# Shaping a minibinder against gamma-glutamylcyclotransferase

We begin with a helical minibinder of 85 residues, seated against a gamma-glutamylcyclotransferase from Gammaproteobacteria. All the structures and binding effects here are computed predictions, and none is measured.

The starting design: MTEAEKRIRKLLKSPVFNMIMSDPESDDSDDLPKLKKILEENGYEVTPAQLYRIFELSAAWVQGDDNAFKELLEFMLTGGVKYVQ

The target: MTAHYYFAYGSNMNRERVRQRGMGFERLEPGTLANYRLIFNKRSVKHPGAASANVMEDSGSVTEGILYKLSHPSEIEALDPYEGYPICYNRMVMSIATREVMVDAWVYVANEPYVETGLKPAGWYLNHLLEGEPFLSKAYLSELRKTECLDQFEIEPATTAKEPL

Predicted complex (target, then binder):
């Protein structure tokens, strides 16, 4: 299955992040995924209690995001390592609405074993989504800014040198 | 201690490995490709599943689980991870 678009609803709404990850694209436009809600429930291994973004079926809900038109259908493969594909996230083709038409786009969806309730994103992680502001409705952005975030992300370097006896 | 074990211990204690695992403003998405690159530069070939397992054990170790270090070392020695150096 192939698609000429990628729909970003998470941290890849930060366009500079996508450029640094090496996915080639021709243009960007707002897109919406009907009957899915944005939820922060993909478990972070590195930061206990933290999550990255996912989408889940939810009749009547809408997820907003950025629709990237790929320079070539294979450009989606550049994101696979960053998504832990196919272990953490899988990708599938979904129908995304633009202002005028529906298009088929790649969408990353977290695999069930890596989904957990009760998690929150880090503030710095949410900031990547907020970089999508030019492509998001005012109402969606307002709700996104209300997201409750973790306020304690600390990793002590000294524990990484410790060896068990 | 075998030369394979010495080599793995040196990698796990390296400044680059510690930088990846201790960066508070990166997550799995940022770290997995960096971890893969370091493993490959040190002669290890990993599948996506092996990479993710190494990352899990490394994170547990950094978070204070001393048993995770032993399990990580054993996984790298005997868990099918290829050394091609």
């Amino acid at each position: 299955m192939t698609a000429h678009y990628y729909f970003a609803y998470g941290s890849n709404m930060n366009r500079e992040r996508v450029r640094q990850r090496g996915m080639g694209f021709e243009r960007l436009e707002p897109g919406t995924l009907a009957n899915y809600r944005l939820i922060f429930n993909k478990r972070s291994v590195k930061h206990p209690g933290a999550a990255s973004a996912n989408v889940m079926e939810d009749s009547g809900s809408v997820t907003e995001g950025i629709l990237y038109k790929l320079s070539h259908p294979s450009e989606i493969e550049a994101l696979d390592p960053y998504e832990g594909y196919p272990i953490c996230y899988n990708r599938m083709v979904m129908s995304i609405a633009t202002r005028e038409v529906m298009v088929d786009a790649w969408v990353y969806v977290a695999n069930e074993p890596y989904v957990e309730t009760g998690l929150k994103p880090a503030g710095w992680y949410l900031n990547h989504l907020l970089e999508g502001e030019p492509f998001l409705s005012k109402a969606y952005l307002s709700e996104l800014r209300k997201t409750e975030c973790l306020d304690q992300f600390e990793i002590e370097p000294a524990t990484t040198a410790k060896e068990p006896l | 201690m075998t030369e394979a074990e010495k080599r793995i211990r040196k990698l796990l204690k390296s400044p680059v490995f510690n930088m990846i695992m201790s960066d508070p403003e990166s997550d799995d998405s940022d770290d997995l490709p960096k971890l893969k690159k370091i493993l490959e530069e040190n002669g290890y070939e990993v599948t996506p599943a092996q990479l993710y397992r190494i990352f899990e054990l490394s994170a547990a170790w950094v978070q204070g689980d001393d048993n995770a270090f032993k399990e990580l070392l054993e996984f790298m020695l005997t868990g099918g991870v290829k050394y091609v150096q």

The binder's third helix presents an acidic face: Asp28, Asp30 and Asp31 form salt bridges with the target's Lys42, Arg17, Arg21 and Lys46. Its fourth helix lies across target loops carrying Val45 and Ile87, while its first reaches Glu163 near the target's C-terminus. Each step starts from the best design so far, the current lead.

## Step 1: Glu24, Arg32 and Arg63

We put glutamate in place of the binder's Pro24, and arginine in place of both Leu32 and Gln63. Together they are predicted to diminish binding.

Loop position 24 loses its backbone hydrogen bond to the target's Trp124, and Arg32 in helix 3 makes only glancing contacts. In helix 4, Gln63 bonds to the target backbone at Val45 and Lys46, whereas arginine keeps only the Val45 bond. We cannot assign blame, and the starting design stays.

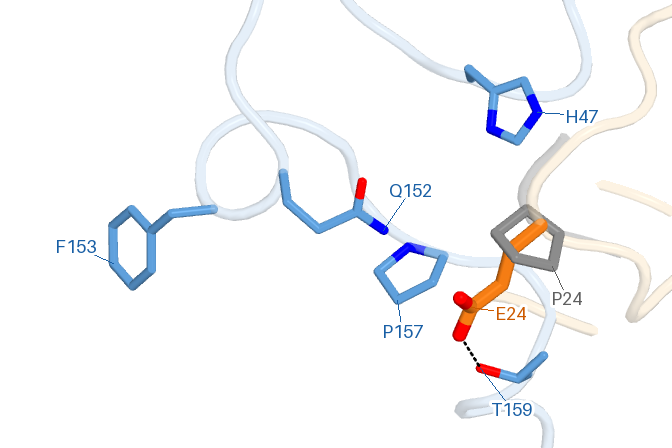
Glutamate (orange) in place of Pro24 (gray), with target residues including His47, Gln152 and Phe153 in blue. In every panel, a dashed line is a polar contact in that particular model; the text follows the consensus of the predictions, so the two can differ.

## Step 2: Leu33

Leucine in place of Pro33 is predicted to be strongly deleterious, and we discard it.

This helix 3 proline rests against the target's Pro81 and Tyr82. Leucine holds only Tyr82, which suggests that a longer side chain fits poorly here.

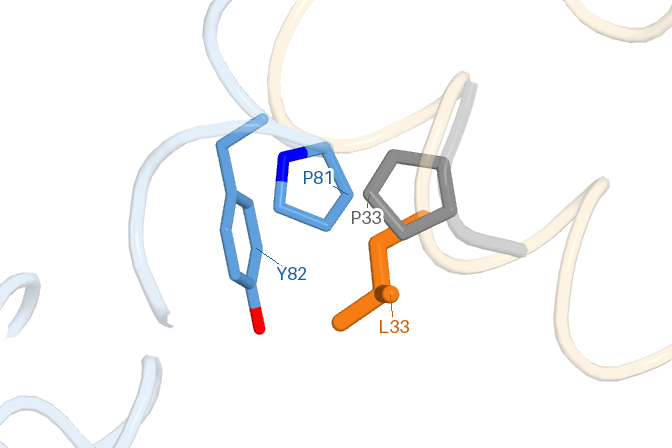
Leucine in place of Pro33, beside the target's Pro81 and Tyr82.

## Step 3: Tyr26, Val32 and Ile52

Next come tyrosine in place of Ser26, valine in place of Leu32 and isoleucine in place of Tyr52. The set is predicted to be neutral and is not kept.

Loop position 26 gives up a hydrogen bond to the target's Lys46, and position 32 remains peripheral. In helix 4, Ile52 retains the target's Ile87 and Cys88 but loses Val45 and Tyr114. A new hydrogen bond from the binder's Glu56 to that tyrosine may compensate.

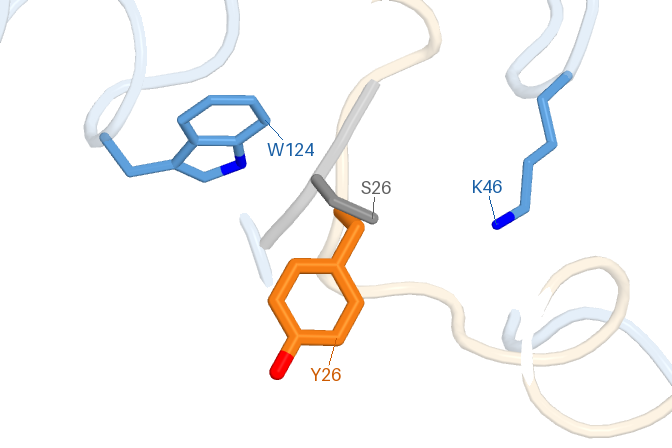
Tyrosine in place of Ser26, with the target's Lys46 and Trp124.

## Step 4: Glu30, Val33 and Gln52

Now we try glutamate in place of Asp30, valine in place of Pro33 and glutamine in place of Tyr52. They are predicted to boost binding, and all three enter the current lead.

Glu30 preserves the salt bridges to the target's Arg17 and Arg21, and its longer chain also meets Tyr82. Val33 covers the target's Pro81 and Tyr82, as proline does. Gln52 lets go of the target's Val45 but keeps Ile87, Cys88 and Tyr114. Better packing around Tyr82 is a plausible reason, though this step isolates no single change.

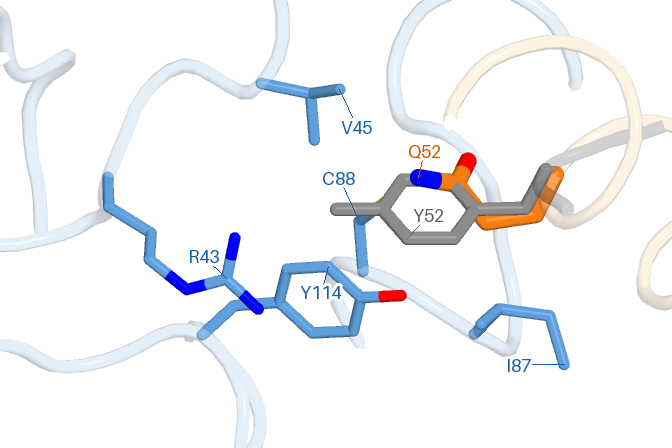
Glutamine in place of Tyr52, among the target's Val45, Ile87, Cys88 and Tyr114.

## Step 5: Glu24

Glutamate in place of Pro24, this time alone, is predicted to be neutral.

In the current lead, this proline only grazes the target near His47 and Trp124. Glutamate does much the same, so little seems to be at stake. Proline stays.

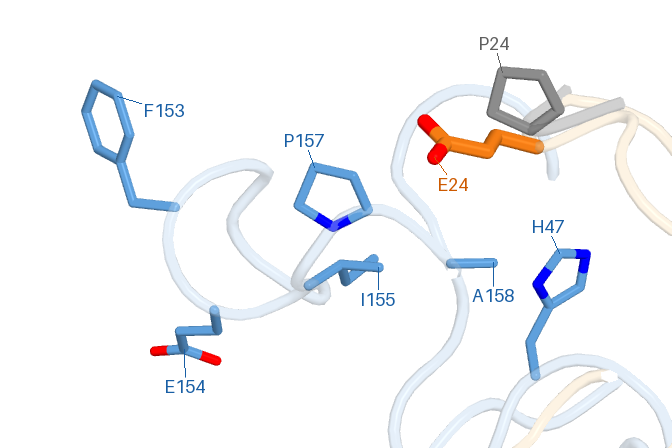
Glutamate in place of Pro24, near the target's His47, Phe153 and Ile155.

## Step 6: Tyr48

Tyrosine in place of the binder's Pro48 is predicted to diminish binding sharply, so we keep proline.

The helix 4 proline sits against the target's Pro86, whereas tyrosine meets Gly84 and Ile87. Meanwhile, the binder's Glu30 loses its hold on the target's Arg21 and Tyr82. The bulky ring may be nudging the neighbouring interface out of position.

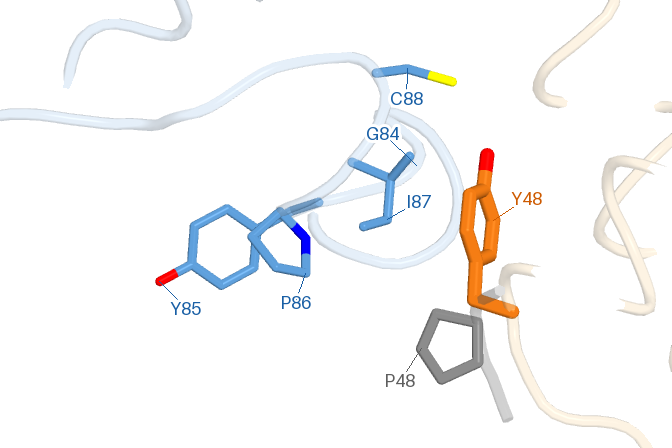
Tyrosine in place of the binder's Pro48, along the target loop from Gly84 to Cys88.

## Step 7: Tyr55

With tyrosine in place of Phe55, predicted binding is essentially unchanged.

Either ring lies against the target's Val45 from helix 4, and the added hydroxyl finds no hydrogen-bond partner on the target. We retain phenylalanine.

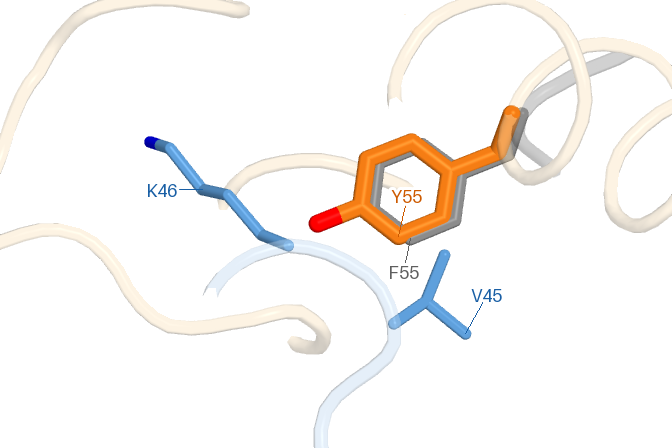
Tyrosine in place of Phe55, beside the target's Val45 and Lys46.

## Step 8: Met13

Methionine in place of Lys13 is predicted to be neutral and is left behind.

Helix 1 loses a salt bridge to the target's Glu163, and methionine merely brushes Thr159. The binder's Arg9 still pairs with that glutamate, which may be enough.

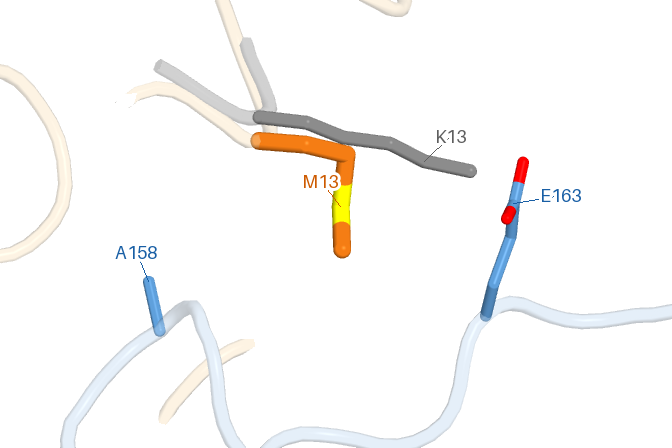
Methionine in place of Lys13, with the target's Ala158 and Glu163.

## Step 9: Arg32

Arginine in place of Leu32, on its own, is predicted to be beneficial and joins the current lead.

Leucine hardly reaches the target. Arginine hydrogen-bonds to the backbone of the target's Tyr82 and lies against Gly84, apparently outweighing the nearby positive charge of Lys42. That bond is absent in step 1, so what this change offers seems to depend on its surroundings.

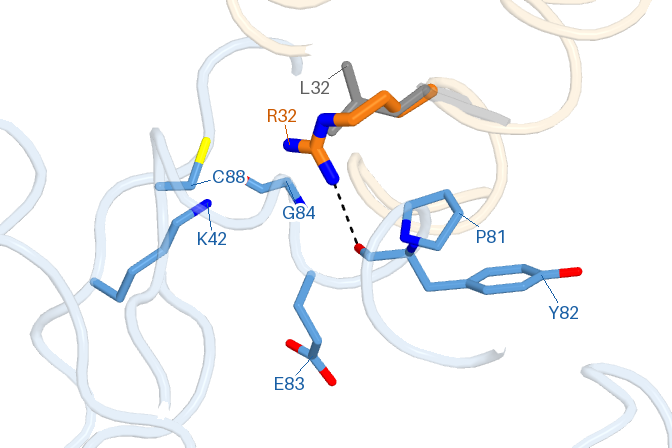
Arginine in place of Leu32, with the target's Lys42, Tyr82 and Gly84.

## Step 10: Lys9

Lysine in place of Arg9 is predicted to leave binding about the same, and arginine stays.

The shorter side chain loses the salt bridge to the target's Glu163 and only skims Leu165. This mirrors step 8, with the binder's Lys13 now supplying the remaining bridge.

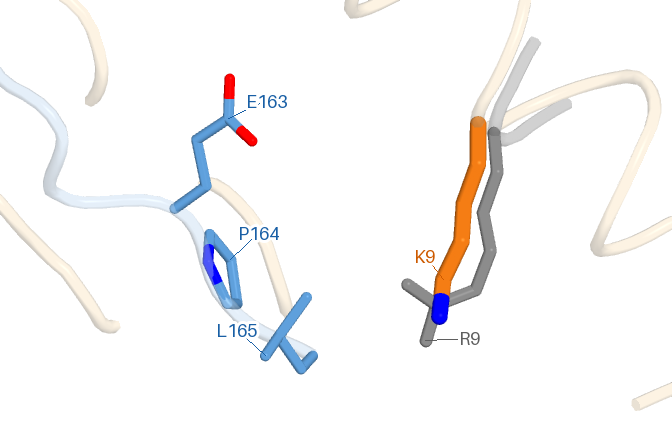
Lysine in place of Arg9, near the target's Glu163, Pro164 and Leu165.

## Step 11: Asp30, Leu32 and Asn63

Here we have aspartate in place of Glu30, leucine in place of Arg32 and asparagine in place of Gln63. The combination is predicted to be deleterious and is dropped.

The two reversions remove those positions' contacts with the target's Tyr82. The shorter Asn63 bonds to the target backbone at Lys46 but misses Val45. Given step 9, losing Arg32 probably contributes, though the other changes may too.

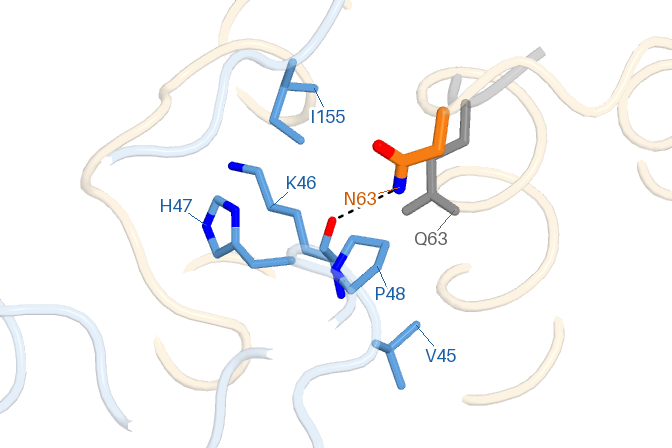
Asparagine in place of Gln63, beside the target loop from Val45 to Pro48.

## Step 12: Phe21

Phenylalanine in place of Met21 is predicted to boost binding, and we carry it forward.

Methionine in this loop makes only faint contact with the target's Lys46. The ring settles against both Lys46 and Ala158. A lysine's hydrocarbon stem is a useful nonpolar surface, and this packing seems to outweigh backbone hydrogen bonds lost at the binder's Ile20 and Ser26.

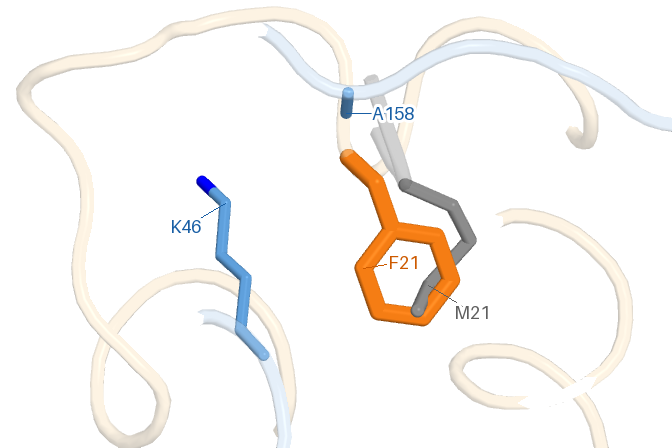
Phenylalanine in place of Met21, with the target's Lys46 and Ala158.

## Step 13: Lys9, Arg13 and His27

We combine lysine in place of Arg9, arginine in place of Lys13 and histidine in place of Asp27. They are predicted to diminish binding greatly, and none is kept.

Both helix 1 salt bridges to the target's Glu163 disappear, even though the charges are conserved. In the loop, His27 keeps the target's Trp124 and adds Tyr125, but forfeits aspartate's salt bridge to Arg17. Either loss of charge pairing could be responsible.

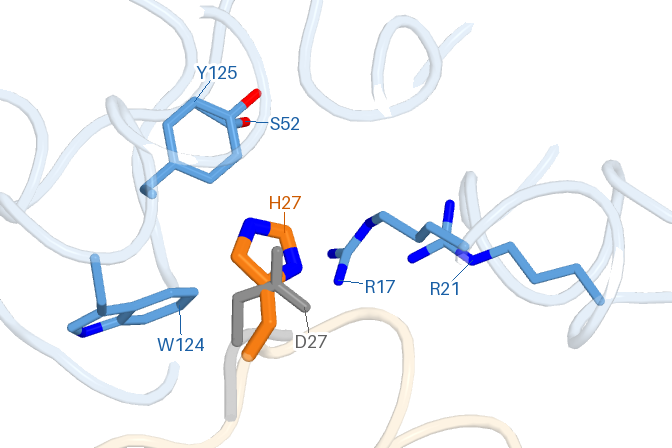
Histidine in place of Asp27, among the target's Arg17, Arg21, Trp124 and Tyr125.

## Step 14: Ser18, Phe32 and Tyr69

Consider serine in place of Asn18, phenylalanine in place of Arg32 and tyrosine in place of Phe69. This set is predicted to be strongly deleterious, so the current lead stands.

Position 18, in helix 2, has little target contact either way. Phe32 still meets the target's Gly84, but its ring cannot hydrogen-bond to the Tyr82 backbone. In helix 5, Tyr69 loses phenylalanine's contact with the target's Glu163. Both losses may matter, and we cannot separate them.

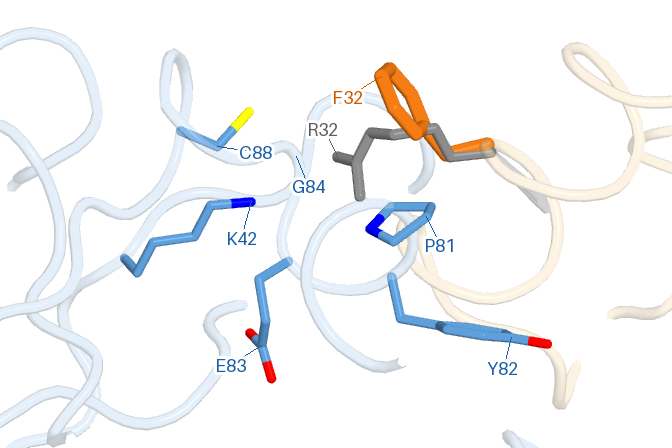
Phenylalanine in place of Arg32, near the target's Lys42, Tyr82 and Gly84.

## Step 15: Val25, Val26 and Tyr56

Valine in place of both Glu25 and Ser26, with tyrosine in place of Glu56, is predicted to diminish binding markedly. We set all three aside.

The loop valines preserve contacts with the target's Trp124 and Lys46. In helix 4, Tyr56 keeps the target's Val45 and reaches Glu163, but abandons Tyr114, hydrogen bond included. The binder's Asp28 also loses its salt bridge to the target's Lys42. These missing polar links may explain the decline.

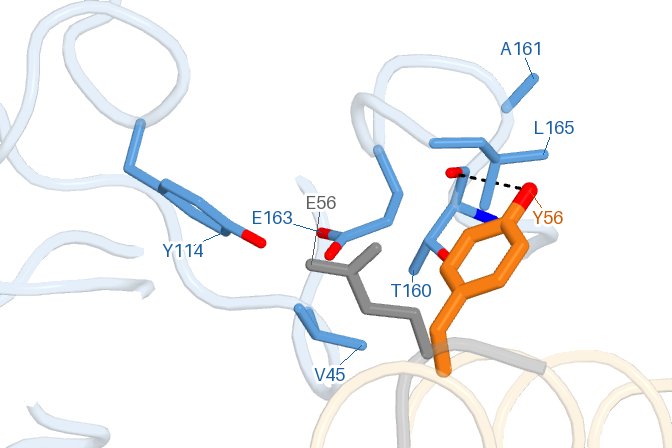
Tyrosine in place of Glu56, with the target's Val45, Tyr114 and Glu163.

## Step 16: Pro33

Proline in place of Val33 is predicted to be deleterious, and valine stays.

In this setting, proline touches the target's Tyr82 but misses Pro81, while valine covers both. This isolates one change from step 4 and suggests that valine's compact, branched shape helps in its own right.

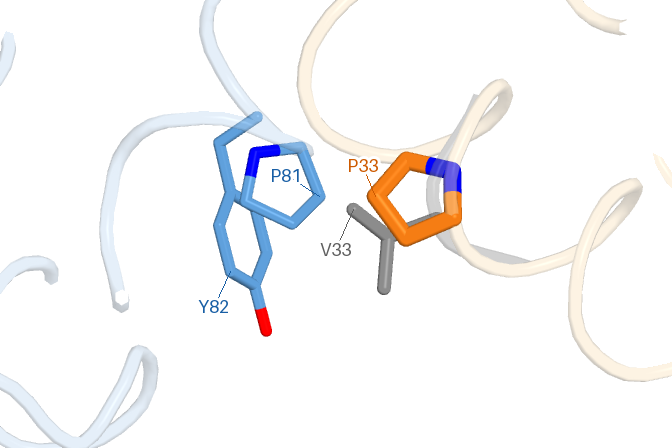
Proline in place of Val33, beside the target's Pro81 and Tyr82.

## What this target wants from a binder

The best design is the one from step 12: MTEAEKRIRKLLKSPVFNMIFSDPESDDSEDRVKLKKILEENGYEVTPAQLQRIFELSAAWVQGDDNAFKELLEFMLTGGVKYVQ

It carries Phe21, Glu30, Arg32, Val33 and Gln52, which together are predicted to boost binding greatly over the start.

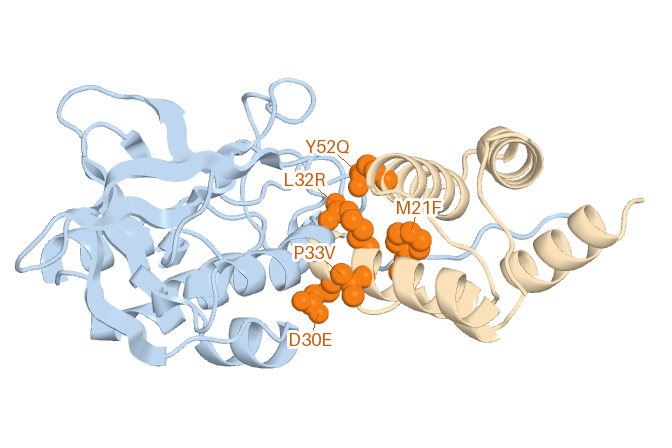
The final complex, with the target pale blue, the binder pale orange and the side chains that differ from the start as orange spheres.

The predictions favor an acidic stretch in and just before helix 3. The binder's Asp27, Asp28, Glu30 and Asp31 complement the target's Arg17, Arg21, Lys42 and Lys46. Beside it, they favor close engagement of the target's Tyr82, with a long hydrogen-bond donor at binder position 32 and a compact nonpolar side chain at 33.

Elsewhere on the binder, they favor an aromatic ring at 21 and proline over tyrosine at 48. Glu56 and Gln63 supply hydrogen bonds to the target's Tyr114 and its Val45–Lys46 backbone. Both look worth preserving, as does at least one helix 1 salt bridge to the target's Glu163, though that evidence comes from combined changes. Binder positions 24 and 55 tolerate the single changes tried.

For predicted binding, avoid leucine at 33, a bulky ring at 48, and combinations that strip away several polar links at once, even when the changes look conservative.